Reshaping a minibinder against a tetratricopeptide repeat protein

The target is a tetratricopeptide repeat protein from Planctomycetota.

Target sequence: MKEATVNILKTLNKYKVYIGIGVGVAIAAGGGTAFFTTEKARKTEVAWQNLWKINNDLAMTVQQGKDEKDKTAALSTAADAYKYMKDTIPSSSAAPWVVFELGNIYYRLKNYDDAIRMYNDFLEKYSSHSLAPIVKQSLGYAYEEKGLFQEAVKQFEDIVVAGNNFLVAQGSWDAGRCYEKLGQTTDAIRSYTKALELSPNSNWATMAQYRLSVIR

Starting minibinder sequence: MSDDDDDDDEDAKELMQELMDFIKTYGFNPKDVRRFLAKEPDEDSNPKELFVGQVLAEHFAFAGKKRER

The two are predicted to dock like this:
Amino acid sequence: MKEATVNILKTLNKYKVYIGIGVGVAIAAGGGTAFFTTEKARKTEVAWQNLWKINNDLAMTVQQGKDEKDKTAALSTAADAYKYMKDTIPSSSAAPWVVFELGNIYYRLKNYDDAIRMYNDFLEKYSSHSLAPIVKQSLGYAYEEKGLFQEAVKQFEDIVVAGNNFLVAQGSWDAGRCYEKLGQTTDAIRSYTKALELSPNSNWATMAQYRLSVIR
Amino acid sequence: MSDDDDDDDEDAKELMQELMDFIKTYGFNPKDVRRFLAKEPDEDSNPKELFVGQVLAEHFAFAGKKRER
Repeated sequence: MKEATVNILKTLNKYKVYIGIGVGVAIAAGGGTAFFTTEKARKTEVAWQNLWKINNDLAMTVQQGKDEKDKTAALSTAADAYKYMKDTIPSSSAAPWVVFELGNIYYRLKNYDDAIRMYNDFLEKYSSHSLAPIVKQSLGYAYEEKGLFQEAVKQFEDIVVAGNNFLVAQGSWDAGRCYEKLGQTTDAIRSYTKALELSPNSNWATMAQYRLSVIR
Repeated sequence: MSDDDDDDDEDAKELMQELMDFIKTYGFNPKDVRRFLAKEPDEDSNPKELFVGQVLAEHFAFAGKKRER
């Protein structure tokens, strides 16, 4: 009885220690999770502040720019800042916006290869993001600037399935222009006709009617 | 008497409509864009709202020029 009671108490003390260690580990894990979540949110808020400052400074410089050399230098500086942001905040909710805007800066620099690389990186990593339709639009234009009309058409046609009438109308107009460059007259007529049906009162509707009258 | 036709006013109205339609369709916060387009942002302006509004406004101005090619 006395010896068995001592053994039971030693066993209970042993389990109390393991229970205490288990509770301590659980509390530390919960606290660590809360810390990382709060720090990630803080870094994201700082990222938005930095992005706004970069873009505001760039916009003011480009607005005030007197020649192309000054605008190119400002865009190149912004591109370097965005590259740094891209590398330092890959898991932030700001990251898709960094990739898109870096692509836009490369486009403005007429660096269409790097613009295309950024837009494709966006569409690979963030394919369901709300920006994806306008990223496809910009990608199509970058391909068009390089004379890669088949690649451009693929992007504009992908927009057409998105269901938004305005983007579908403009995507159809853009596809029609690219089909003409490819010599695909039947596809151009179809695309221009669709653009007119969806947006008959737009500024480009007159141009689409003119193109149709020329190519029949 | 013929009125002056201000194409800049019509372009600005068209840009705003494009932005609002895009925002509603793709689930962006319309207040972000409206705050960017305000001429006098207040001291409580959120940097994310300003950045998002600027990026979207600049994109639709850019895309508007492509329609005229």

All structures here are computed, so read every binding effect as a prediction, not a measurement.

The first variant combines Y26D, F51L and A63S, and is predicted to bind less well than the starting design. Phe51, in the binder's third helix, sits among target Trp48, Leu51, Trp52, Asn55 and Trp97; the smaller leucine loses Trp97. Binder Ser63 trades a backbone hydrogen bond to target Gln170 for contact with Tyr141, while position 26 stays peripheral. Either loss could matter.

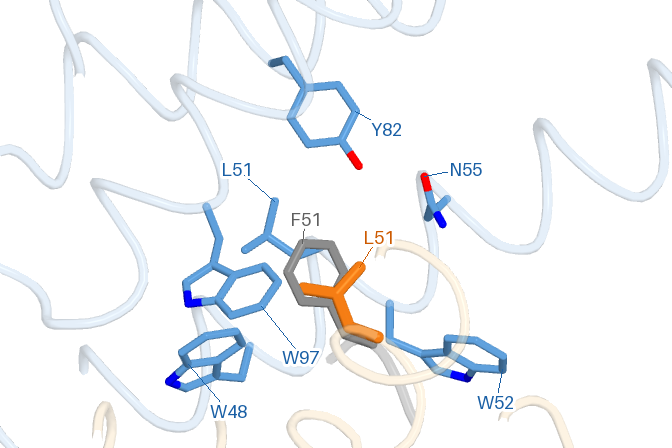
F51L, with the old side chain in gray, the new one in orange, and target residues including Trp48, Trp52 and Trp97 in blue. The close-ups each come from a single predicted structure, whose polar contacts are dashed; the text counts only contacts that most of the models share.

In terms of predicted binding, F22H with Y26K and F62H is neither a gain nor a loss relative to the start. Binder position 22 leaves target Ile134, while His62 keeps a ring against target Tyr107 and Tyr141 and adds a hydrogen bond to the former. The binder also shifts, and its Asp9 bonds to target Ser130. Gains and losses may cancel.

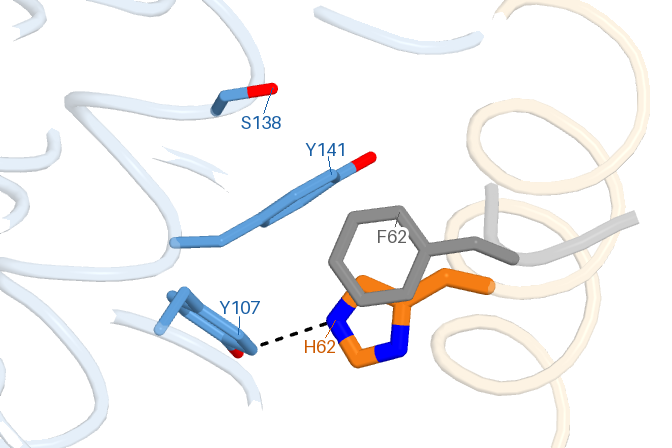
F62H beside target Tyr107, Ser138 and Tyr141.

Swapped into the starting design, V55I, A63Y and K66L impair predicted binding. All lie in the third helix. Binder Ile55 and Tyr63 add packing, but Leu66 cannot reproduce lysine's salt bridge to target Glu145 or its hydrogen bond to Tyr107. Position 63 also loses its backbone bond to target Gln170. Extra bulk seems a poor exchange for these polar links.

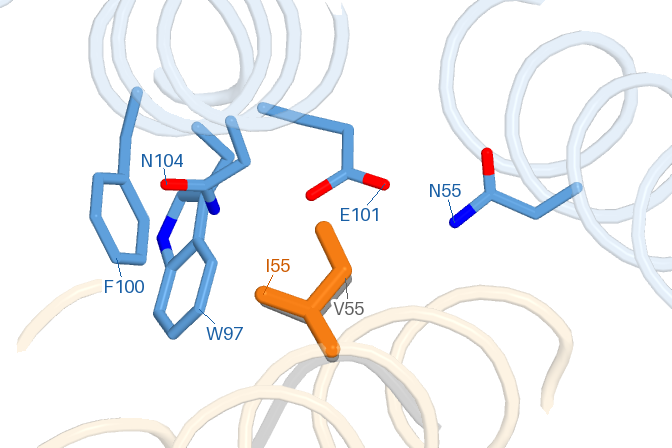
V55I near target Trp97, Phe100 and Glu101.

Together, K48Q and L50K are expected to make no difference to binding. Early in the third helix, binder Gln48 still rests on target Trp48, and binder Lys50 on target Trp52. Long polar side chains have carbon stems that can lie against a ring, which may explain the tolerance.

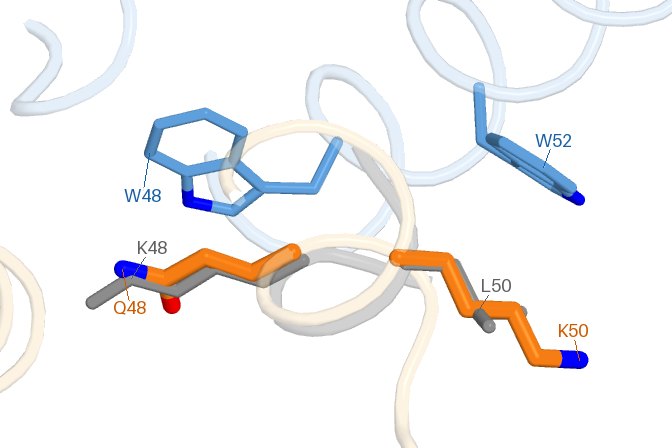
K48Q and L50K with target Trp48 and Trp52.

For modeled binding, Y26T with V55M is a large step backward from the start. Binder Thr26 meets target Ser130, and Met55 retains valine's partners, target Trp97 and Phe100. However, neighboring binder Leu56 loses Trp97, and binder Lys66 loses its bond to target Tyr107. The longer methionine may disturb how the helix sits, though its effect is not isolated.

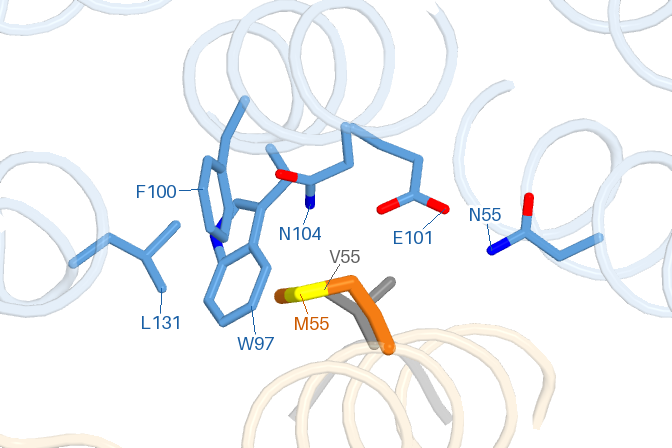
V55M among target Trp97, Phe100, Glu101 and Leu131.

Introduced into the starting design, F28Y and F51K sharply weaken predicted binding. The model finds no reliable bound arrangement, so new contacts cannot be read. Both original binder phenylalanines touch target Trp97. Placing a charged lysine among the target's tryptophans is a plausible cost, but the loop substitution at 28 may contribute.

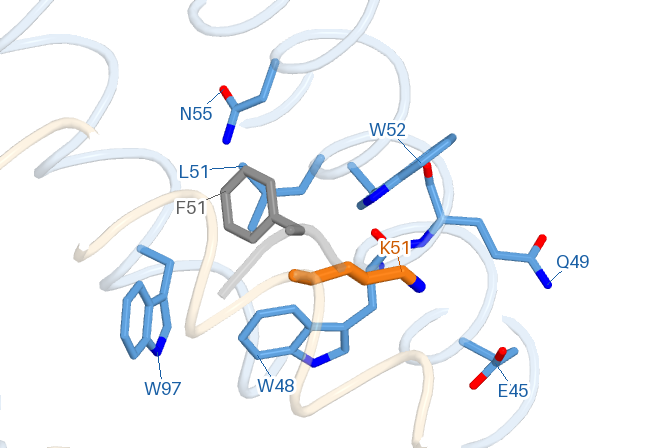
F51K with target Trp48, Trp52 and Trp97.

The combination of K24D, V52I and R67S is predicted to improve binding. Asp24, in the binder's first helix, gains a hydrogen bond to target Asn164, and the larger Ile52 reaches target Trp48 as well as Trp97. Where Arg67 lay against target Gln170 and Trp204, the small serine hydrogen-bonds to Tyr141, Gln170 and Asp174, and through its backbone to Trp173. The binder repositions, bringing its Met20 onto target Asn164 and its Ile23 onto target Phe166. The credit cannot be divided, and all three substitutions carry forward in the best design so far.

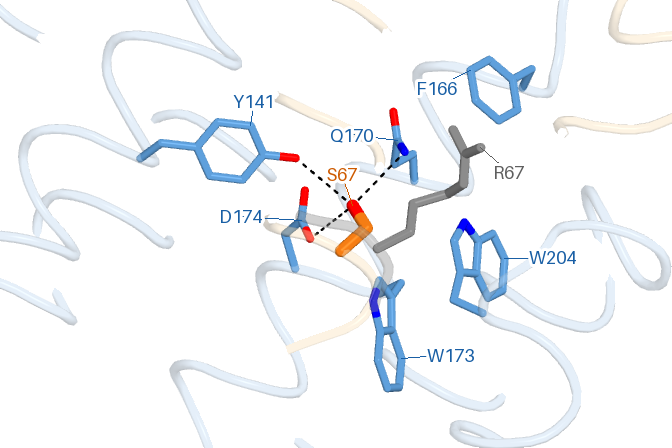
R67S among target Tyr141, Gln170, Trp173, Asp174 and Trp204.

Relative to this new design, F28S with F51W and F62L is neither a predicted gain nor a loss. Binder Trp51 keeps phenylalanine's partners and adds hydrogen bonds to target Tyr82 and the Leu51 backbone, while binder Leu62 retains target Tyr107 and Tyr141. Possibly offsetting this, binder position 28 loses target Asn203, and Ser67 loses its bonds to target Tyr141 and Trp173. The variant is not kept.

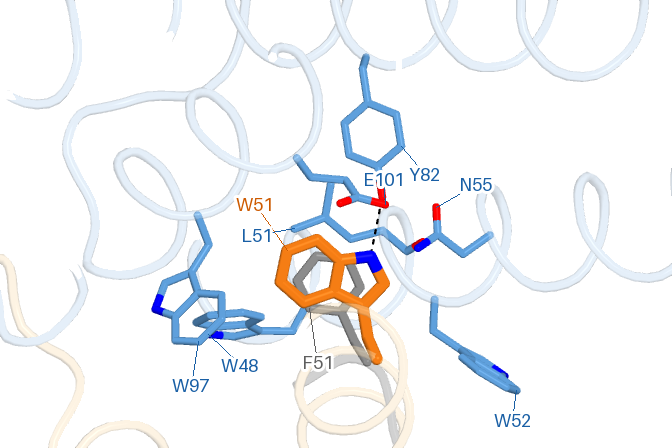
F51W among target Trp48, Leu51, Trp52, Tyr82 and Trp97.

Added to the best design so far, D9E and F51Y reduce predicted binding. Binder Glu9 reaches target His129, and Tyr51 keeps the ring's contacts while hydrogen-bonding to target Tyr82. These apparent gains do not explain the result.

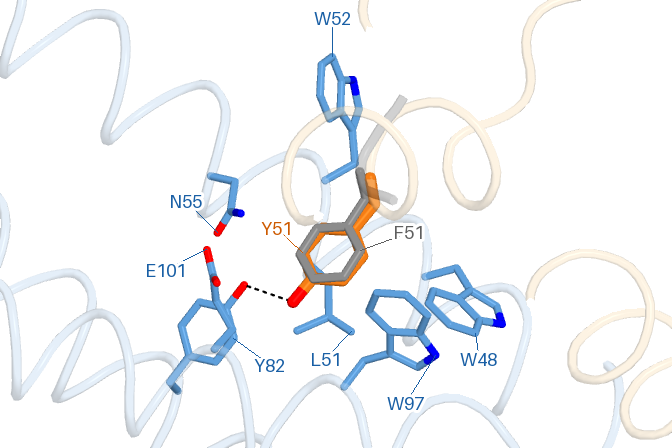
F51Y among target Trp48, Trp52, Tyr82 and Trp97.

A variant with A12P, P30F and Q54R is expected to bind less well. Binder Arg54 preserves glutamine's contacts and adds a hydrogen bond to target Asn56, while Phe30 finds no lasting partner. Binder Pro12 still touches target Trp97, but proline tends to disrupt helices. That might explain why Met20 and Asp24, further along the same helix, lose their bonds to target Asn164.

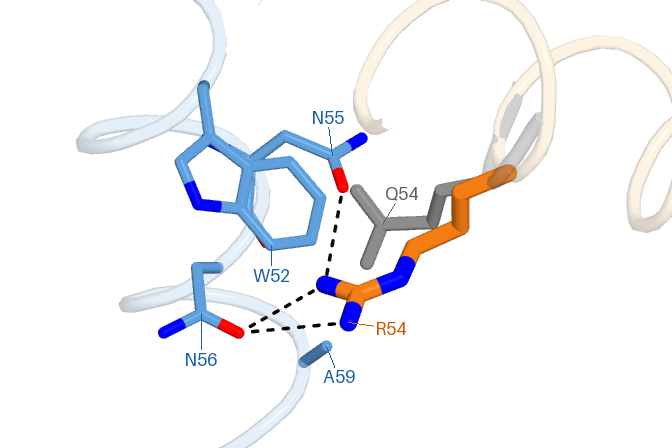
Q54R beside target Trp52, Asn55 and Asn56.

In computed binding, D8T with H59W is a step backward from the best design so far. Binder Thr8 gives up aspartate's hydrogen bonds to target Ser130. Binder Trp59 reaches target Phe100 and still bonds to Ser138, but loses histidine's bond to Gln137; the bonds to target Asn164 also disappear. Compact histidine, with two ring nitrogens, may suit this polar spot better.

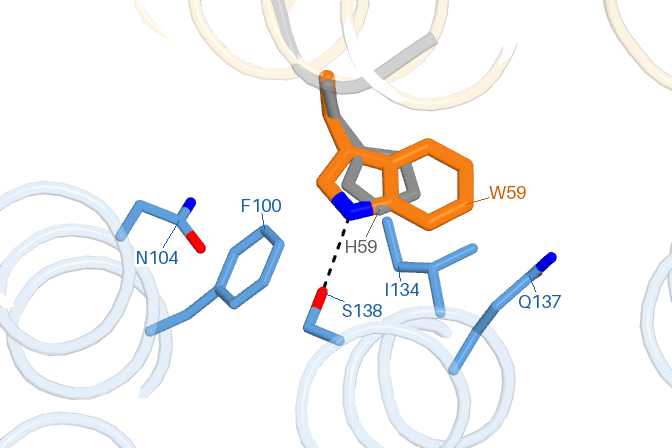
H59W among target Phe100, Ile134, Gln137 and Ser138.

Placed in the best design so far, D24S and L50K weaken predicted binding. Binder Ser24 loses the hydrogen bond to target Asn164, binder Phe28 leaves target Phe166 and Asn203, and binder Phe60 leaves target Leu167. Since Lys50 keeps target Trp52 and was tolerated in an earlier variant, the shorter serine is the likelier cause.

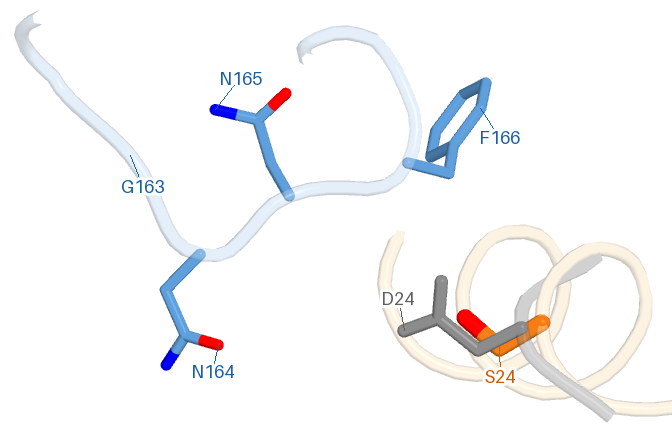
D24S near target Asn164, Asn165 and Phe166.

Pairing D9F with M20A is predicted to impair binding. Binder Phe9 gains contact with target His129, but Ala20 only grazes target Asn164, whereas methionine lay against both Asn164 and Leu167. The hydrogen bonds from binder positions 20 and 24 to Asn164 vanish too. Alanine may be too short to support this part of the first helix.

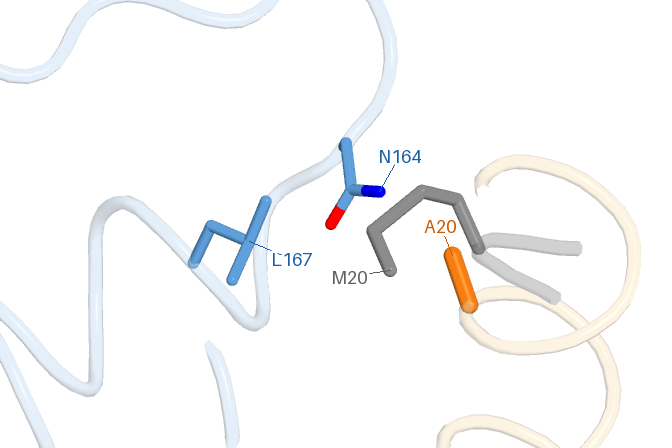
M20A beside target Asn164 and Leu167.

For predicted binding, F28N with K48M is a step down from the best design so far. Binder Met48 keeps target Trp48, while Asn28 loses the ring's packing against target Phe166 and merely brushes Asn203. Lost loop packing may be responsible: the tolerated variant with Ser28 also lacked the ring, but retained Phe166.

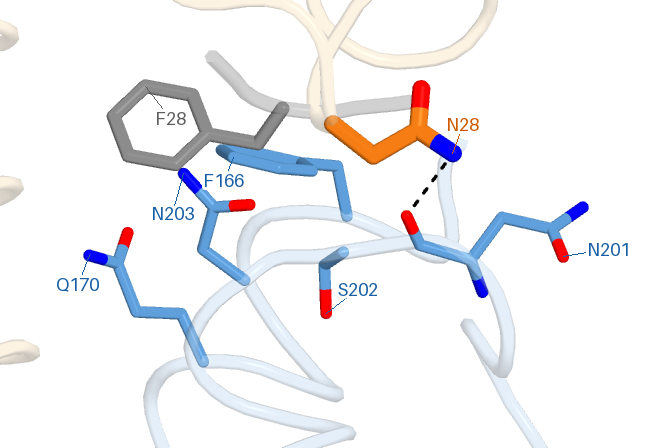
F28N near target Phe166, Ser202 and Asn203.

Swapped into the best design so far, M20Q and F62N boost predicted binding, and both are kept. Binder Gln20 lies against target Asn165 and Phe166 instead of Asn164 and Leu167, and its long, polar side chain may suit that mixed surface. Binder Asn62 largely withdraws from target Tyr107 and Tyr141. Elsewhere, binder Leu19 meets Phe166, Phe28 moves from there to target Gln170 and Ser202, and binder Glu58 no longer sits near the like-charged target Glu101. These rearrangements may outweigh the loss of binder Asp24's bond to Asn164.

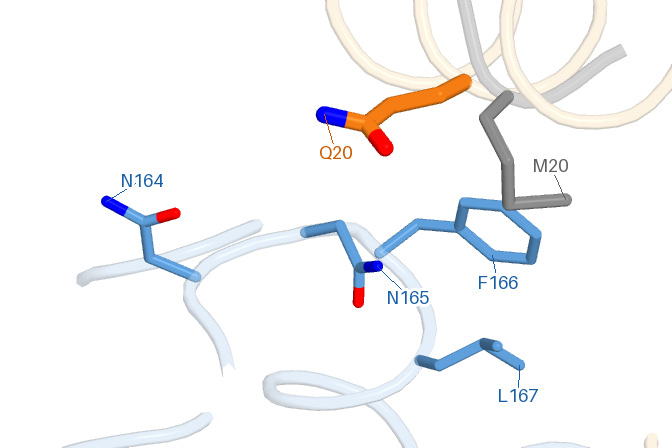
M20Q among target Asn164, Asn165, Phe166 and Leu167.

The best design overall carries M20Q, K24D, V52I, F62N and R67S. It has a confidently modeled interface and is predicted to bind far better than the start.

Final sequence: MSDDDDDDDEDAKELMQELQDFIDTYGFNPKDVRRFLAKEPDEDSNPKELFIGQVLAEHFANAGKKSER

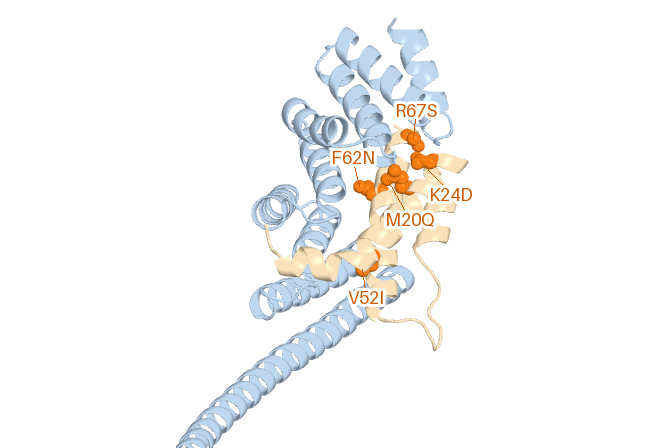
The whole final complex, with the target pale blue, the binder pale orange and the side chains that differ from the start as orange spheres.

Against this target, the predictions favor a third helix with a hydrophobic face: binder Phe51, Ile52, Val55 and Leu56 cover the patch formed by target Trp48, Trp52, Trp97 and Phe100, and binder Phe60 meets target Ile134, Phe166 and Leu167. Polar residues complete that helix, with His59 bonding to target Gln137 and Ser138, Lys66 pairing with target Glu145, and a small Ser67, which now bonds to target Asn203. They also favor covering target Phe166 with the binder's hydrophobic Met16, Leu19 and Ile23 and a long side chain at 20, while keeping loop position 28 in contact. Binder position 62 need not be aromatic, and Asp24 is retained although its hydrogen bond appears dispensable.

The predictions disfavor variants with leucine, lysine or tyrosine at binder position 51, larger residues at 55 or 59, leucine at 66, proline at 12, or very short side chains at 20 or 24. Because the substitutions always come in groups, each of these preferences remains an inference.